Q: What surface does this nanobody cover on its target, a chalcone isomerase domain-containing protein from Vibrio?

Target sequence: MSWFVFDIYDSKLVTPNGEFEVNADVTPHPLALEIRYLRDISREDLLSATEEQWQKMGITAKKPWRDSLELIFPNIKKGDKLTYITDGEKGRLLFIRHDSDKAEVAGDVADQELNDAFLAIWLSPKTQYPSLRAKLIGWNQ

Starting nanobody: QVQLQESGGGLVQAGGSLRLSCAASGSTVSDYMTTWYRQAPGKQREWVATMYDKDVSLYASSVEGRFTLSRDNAKNTVYLQMNSLKPEDTAVYYCNLATSSASYWGQGTQVTVSS

The two are predicted to dock like this:
């Protein structure tokens, strides 16, 4: 069931150079990850699913990470969009309600390790969503 | 065909200000994530600032509080206002417009900050 938190109707990875570099570091440059949700998801379920993905990927979550995400994760309604924009050190989460065209800032991630761990769910070679990763990074050349 | 033209670079003394412009033709700038990069001689290209959507900007820590992004939709132009310039800001500045499927670069504009 936690997998449905990251099942999305339409997802896009925007990078300034139009390409994604494959390396051990997931986020060496600015990017935006856009996620449109297909179901209602509570803040708590979003947090639990995130932590579960880290566990499955062998990422040891640090205690302050949940507290940080709890302050910024919204309750999701079907069709809502989250966009995570990052410079590789920090990130900003935008929230766009399904019935609005205006982005709201949900919050910021100031901790680089948390920033990297969050993006790894989507962009790491160890992701539990290898087909989605391939689509996001454009490996259909 | 999308084309980008940077302008506004030049020589300025430390503590001074410059405003860089990135004017687009062939597409609407508000449809893109807009990023400024810079590259100093002998260094790798460095991210400076990104504008995503109407009101959301993110800045490198080295420029936060000194540089400001803005957009003029009527002129189809994105601006980088650079205040309190330092010699370390000396670089060629590049504008990039990107979506999930496209990326366009300008040719760059030189900024030189003298001490």
């Amino acid at each position: 069931m936690s997998w449905f938190v990251f099942d999305i109707y339409d997802s896009k990875l925007v990078t300034p150079n139009g390409e994604f570099e494959v390396n051990a570091d997931v986020t060496p440059h600015p990017l935006a990850l856009e996620i449109r949700y297909l179901r209602d998801i509570s803040r708590e379920d979003l947090l639990s699913a995130t932590e579960e993905q880290w566990q499955k990927m062998g990422i040891t979550a640090k205690k302050p990470w949940r507290d940080s995400l709890e302050l910024i994760f919204p309750n999701i309604k079907k069709g809502d969009k989250l966009t995570y924009i990052t410079d590789g050190e920090k990130g900003r989460l935008l929230f766009i309600r399904h019935d609005s065209d205006k982005a709201e800032v949900a919050g910021d991630v100031a901790d680089q390790e948390l920033n990297d761990a969050f993006l790894a769910i989507w962009l790491s070679p160890k992701t539990q969503y290898p087909s989605l990763r391939a689509k996001l990074i454009g490996w259909n050349q | 065909q999308v084309q980008l033209q940077e302008s506004g670079g030049g020589l300025v003394q430390a503590g001074g200000s410059l405003r860089l412009s990135c004017a687009a033709s062939g597409s609407t700038v508000s449809d893109y994530m807009t990023t400024w990069y810079r590259q100093a001689p002998g260094k790798q290209r460095e991210w400076v600032a990104t504008m995503y959507d109407k009101d959301v900007s993110l800045y490198a820590s080295s420029v936060e509080g000194r540089f400001t992004l803005s957009r003029d939709n009527a002129k189809n132009t994105v601006y980088l206002q650079m205040n309190s310039l330092k010699p370390e800001d000396t670089a060629v500045y590049y504008c990039n417009l990107a979506t999930s499927s496209a990326s366009y670069w300008g040719q760059g504009t030189q900024v030189t900050v003298s001490s």

A: It covers several strands and their adjoining loops. In CDR2, Y52, V56 and L58 rest on a patch around target I85 and L94, while M33, Y37 and CDR3 gather around target P16. Numbering runs sequentially along each chain, not by an antibody scheme. All structures and effects here are predictions, untested by experiment.

Q: Does S57D+S100I make the nanobody less effective at binding?

A: Yes, it is predicted to be less effective. In the parent sequence, the S57 backbone hydrogen-bonds to target R92, and S100 lies against target K12. The mutant has no reliable placement, so neither mutation can be singled out.

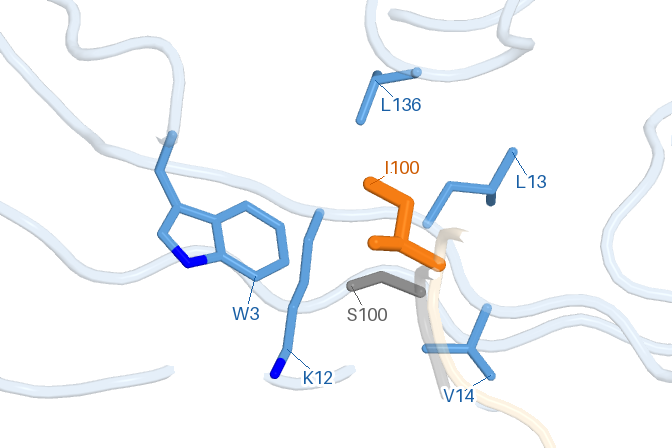
S100I near target K12, L13 and V14, with the old side chain gray, the new one orange and target residues blue. Only one of the repeated predictions is pictured each time, with dashes for its possible hydrogen bonds; the discussion ignores those that don't recur across predictions.

Q: Can V56I+S100M be regarded as beneficial?

A: No, it is modelled as detrimental. V56 originally meets target L94, and S100 meets target K12. Both replacements add bulk, but with the mutant's position uncertain, the contacts do not explain the loss.

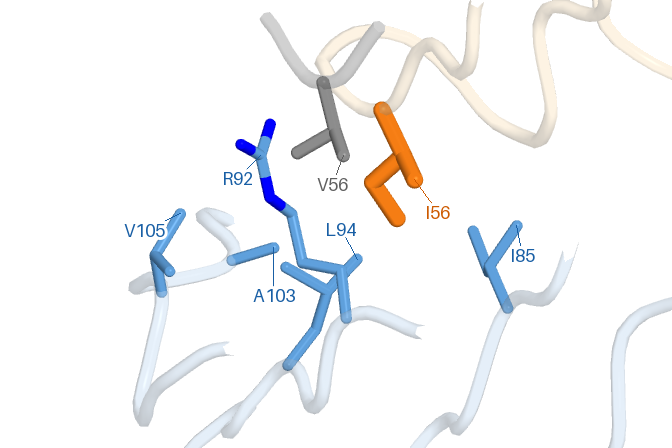
V56I beside target I85, R92 and L94.

Q: Is Y52K+D53R+V56I likely to hurt the interaction?

A: Yes, it is expected to hurt, and no clear binding mode emerges. Y52 normally lies across target A32, T83, I85 and L94 and hydrogen-bonds to E34, whereas binder D53 only grazes target A103. Losing the ring is a plausible cause, though the mutations are not separated.

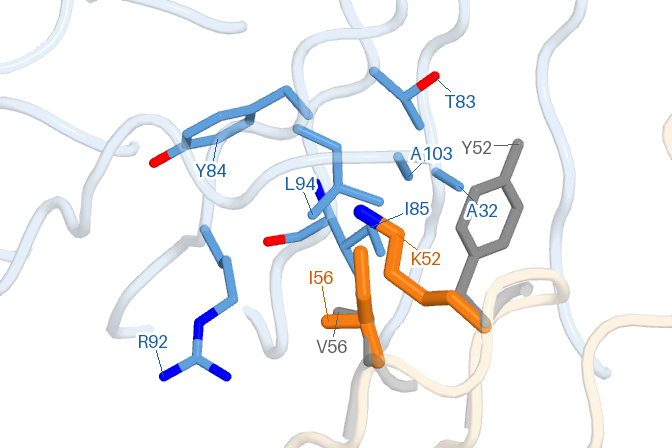
Y52K+V56I laid onto the parent's pose, near target A32, T83, I85 and L94.

Q: Does T50R+L58M+A98P render the binder less effective?

A: Yes, far less effective in the prediction, with no dependable pose. L58 sits against target I85 and T86, while binder T50 and A98 skim target P30 and the P16 loop, respectively. A bulky charge or a stiffened CDR3 might disturb that fit.

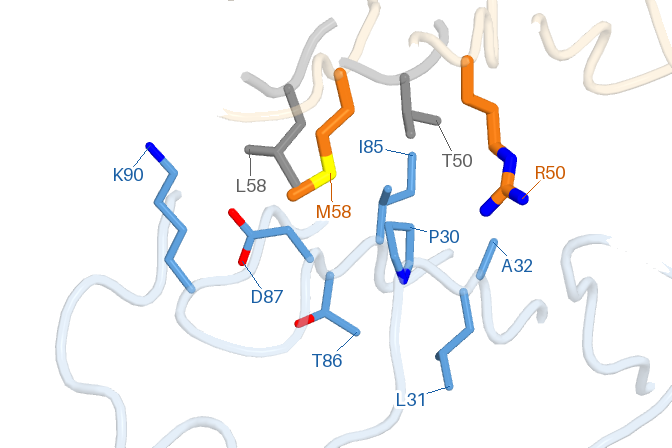
T50R+L58M near target P30, I85, T86 and D87.

Q: Is D53E beneficial for engaging the target?

A: Yes, it is predicted to be beneficial, and this mutant becomes the parent sequence. Aspartate hardly reaches target A103, but glutamate forms a salt bridge with target K81 and rests on T83, L94 and I96. The extra reach apparently outweighs the like charge of nearby target E34. Binder Y52 also trades target L94 for V14, and binder K54 gains target K102 and A103.

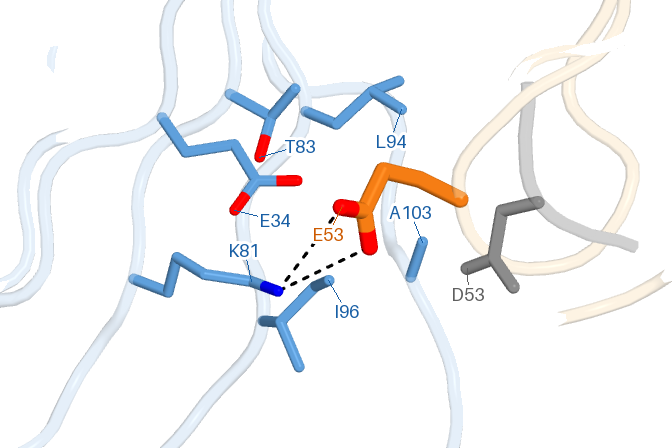
D53E among target E34, K81, T83, L94 and I96.

Q: Is S103E likely to hurt?

A: Yes, the predicted harm is large. S103 in CDR3 hydrogen-bonds to the backbone of target P16, and the mutant cannot be placed with confidence. Size or charge may be the trouble so close to that loop.

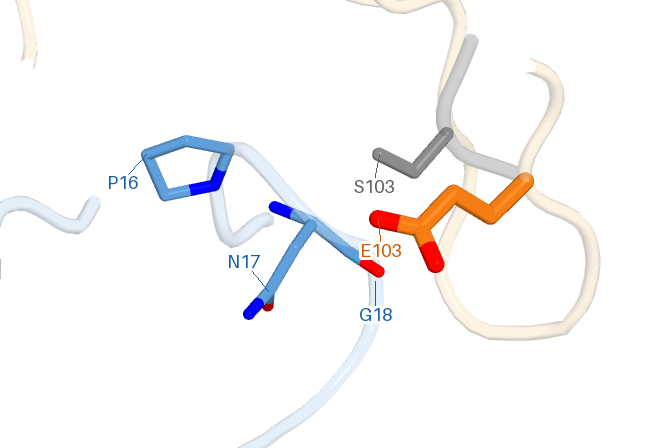
S103E beside target P16, N17 and G18.

Q: Does K54R+V56L make binding less effective?

A: No, it is computed to be more effective, and both mutations join the parent sequence. K54 lies along target D101, K102 and A103; arginine keeps A103, reaches L94 and I96, and hydrogen-bonds to the D101 backbone. Leucine at 56 keeps target L94 and adds I85 and R92. Fuller coverage of the strands probably helps, though neither mutation is isolated.

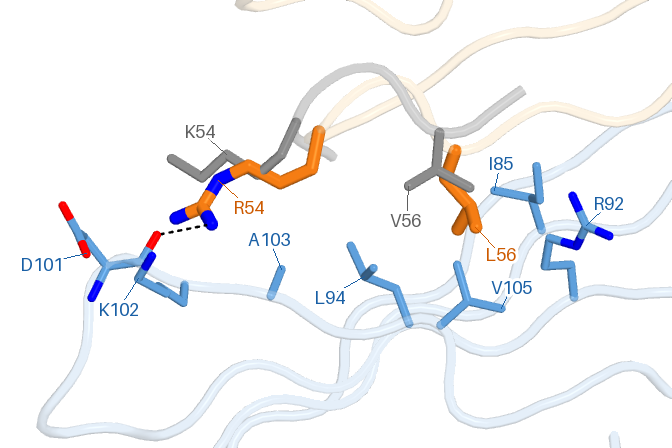
K54R+V56L near target I85, R92, L94 and D101.

Q: Can E53D+R54E+T99S be considered beneficial?

A: No, it is predicted to be highly detrimental, leaving no convincing pose. Shortening E53 may break its bridge to target K81, and R54E puts an acid where arginine meets target D101. Binder T99 has only glancing contacts to lose.

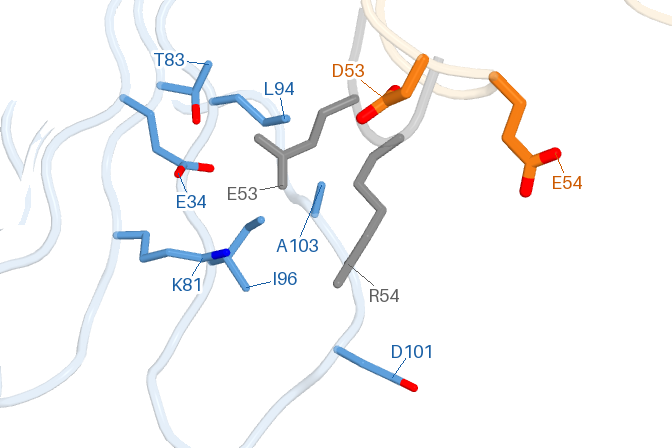
E53D+R54E near target E34, K81, I96 and D101.

Q: Would Y52F be likely to hurt the interaction?

A: Yes, it is expected to hurt badly, and the placement becomes unreliable. Phenylalanine retains the ring that covers target A32, T83 and I85 but lacks the hydroxyl. That suggests the hydrogen bond to target E34 is a key anchor.

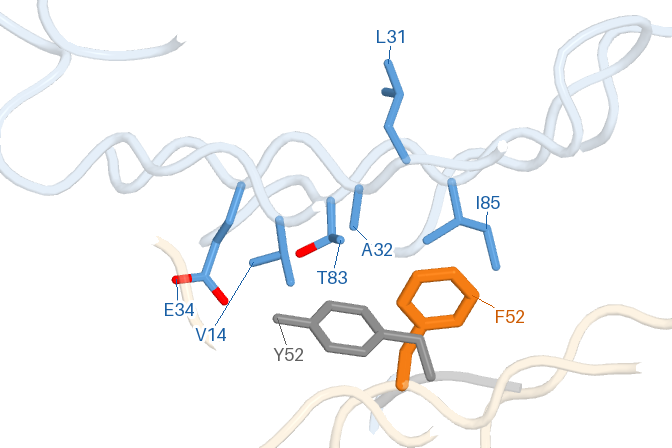
Y52F among target A32, E34, T83 and I85.

Q: Does T50L+S100N+S101W leave the binder less effective?

A: No, it is modelled as more effective, and all three enter the parent sequence. L50 settles against target I85, which threonine only brushes. N100 meets target K12, where serine by now only skims L13, V14 and G18. Binder W101 finds no steady partner, while binder R54 gains a salt bridge with target D101. Snugger packing may explain the gain, but the credit cannot be divided.

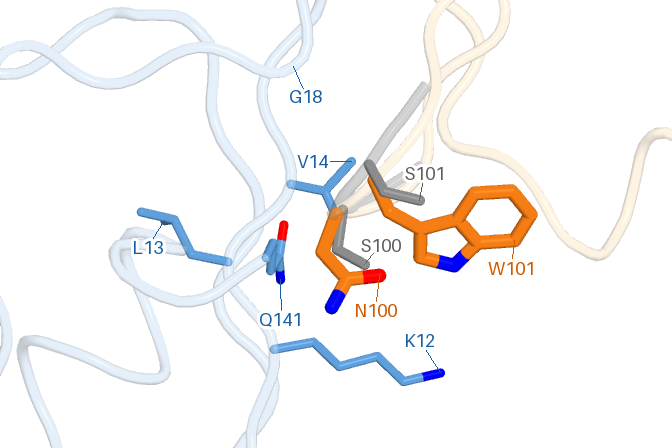
S100N+S101W near target K12, L13, V14 and G18.

Q: Can A102R+S103A be regarded as beneficial?

A: No, it is predicted to be about neutral and is not kept. R102 just brushes target G18. Alanine at 103 stays against target N17 but loses the hydrogen bond to P16. That bond may be dispensable, or offset by new contacts such as binder N100 bonding to the target L13 backbone.

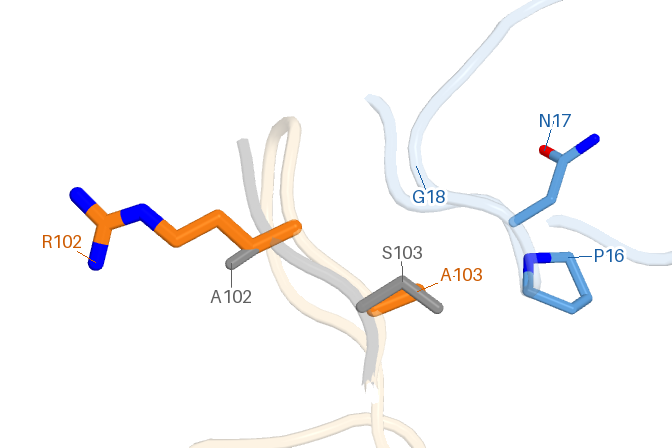
A102R+S103A beside target P16, N17 and G18.

Q: Is A102R alone likely to hurt?

A: No, the predicted interaction stays about the same, and the parent sequence stands. Neither side chain holds a steady target contact at this CDR3 position. Binder N100 again bonds to target L13 and binder L58 loses target D87, with no evident net effect.

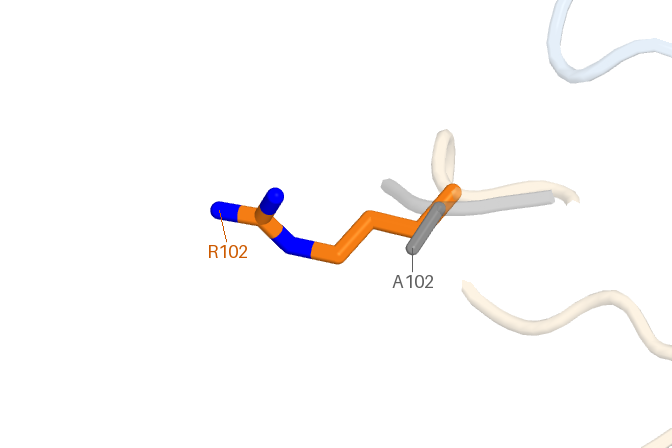
A102R, with no target residue close enough to draw.

Q: Does Y52R+L56R+A98D render the binder less effective?

A: Yes, much less effective by prediction, with no trustworthy pose. Y52 and L56 both cover target I85, and binder A98 rests on target P16. Charges probably suit these packed sites poorly, and the tyrosine hydroxyl is lost too.

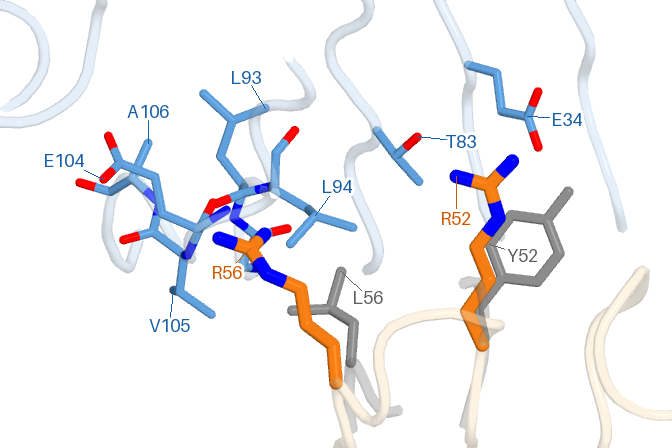
Y52R+L56R laid onto the parent's pose, near target E34, T83, R92 and L94.

Q: Is L50M+L56M+L58D beneficial for engagement?

A: No, it is computed to be strongly detrimental, and its binding mode is unresolved. All three leucines touch target I85. L58 also meets target D87, so aspartate might both remove packing and add repulsion, though the methionines could contribute.

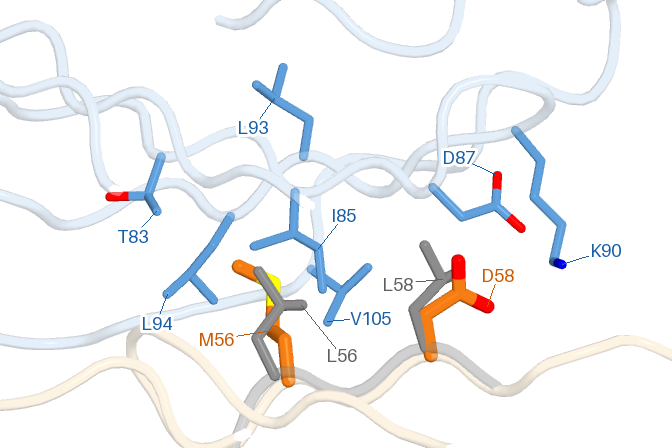
L56M+L58D laid onto the parent's pose, near target I85, D87, K90 and L94.

Q: Is E53T likely to hurt the interaction?

A: Yes, it is predicted to hurt. Threonine loses the salt bridge to target K81, the hydrogen bond to T83 and the contact with I96, and scarcely reaches L94. Binder R54 also slips off target L94 and I96. Like aspartate, threonine seems too short.

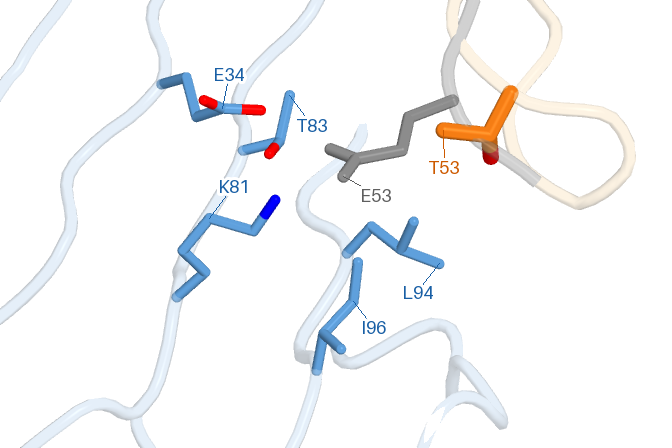
E53T among target E34, K81, T83, L94 and I96.

Q: Which design comes out best overall?

A: The one carrying T50L+D53E+K54R+V56L+S100N+S101W. It is predicted to be far better than the start, with a confidently modelled interface.

Its sequence: QVQLQESGGGLVQAGGSLRLSCAASGSTVSDYMTTWYRQAPGKQREWVALMYERDLSLYASSVEGRFTLSRDNAKNTVYLQMNSLKPEDTAVYYCNLATNWASYWGQGTQVTVSS

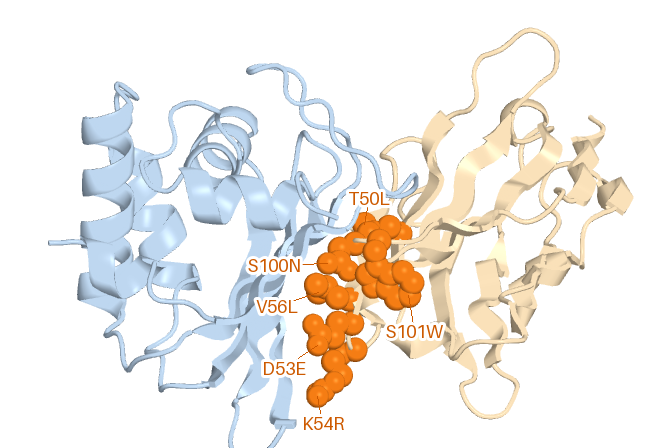
The whole final complex, with the target pale blue, the binder pale orange and side chains that differ from the start as orange spheres.

Q: What does this target want from a binder?

A: The predictions favor an interface carried by CDR2. The clearest preferences are tyrosine at 52, bonding to target E34, and glutamate at 53, long enough to reach target K81. Combined mutations support leucines at 50, 56 and 58 around target I85, and arginine at 54 beside target D101. Binder M33, Y37, N96 and A98 hold target P16, with a small residue suiting binder position 103, while 102 tolerates arginine.

They argue against removing the hydroxyl at 52, shortening 53 or placing glutamate at 103. Less certainly, they also disfavor an acid at 54 and charges at the packed positions 50, 56, 58 and 98.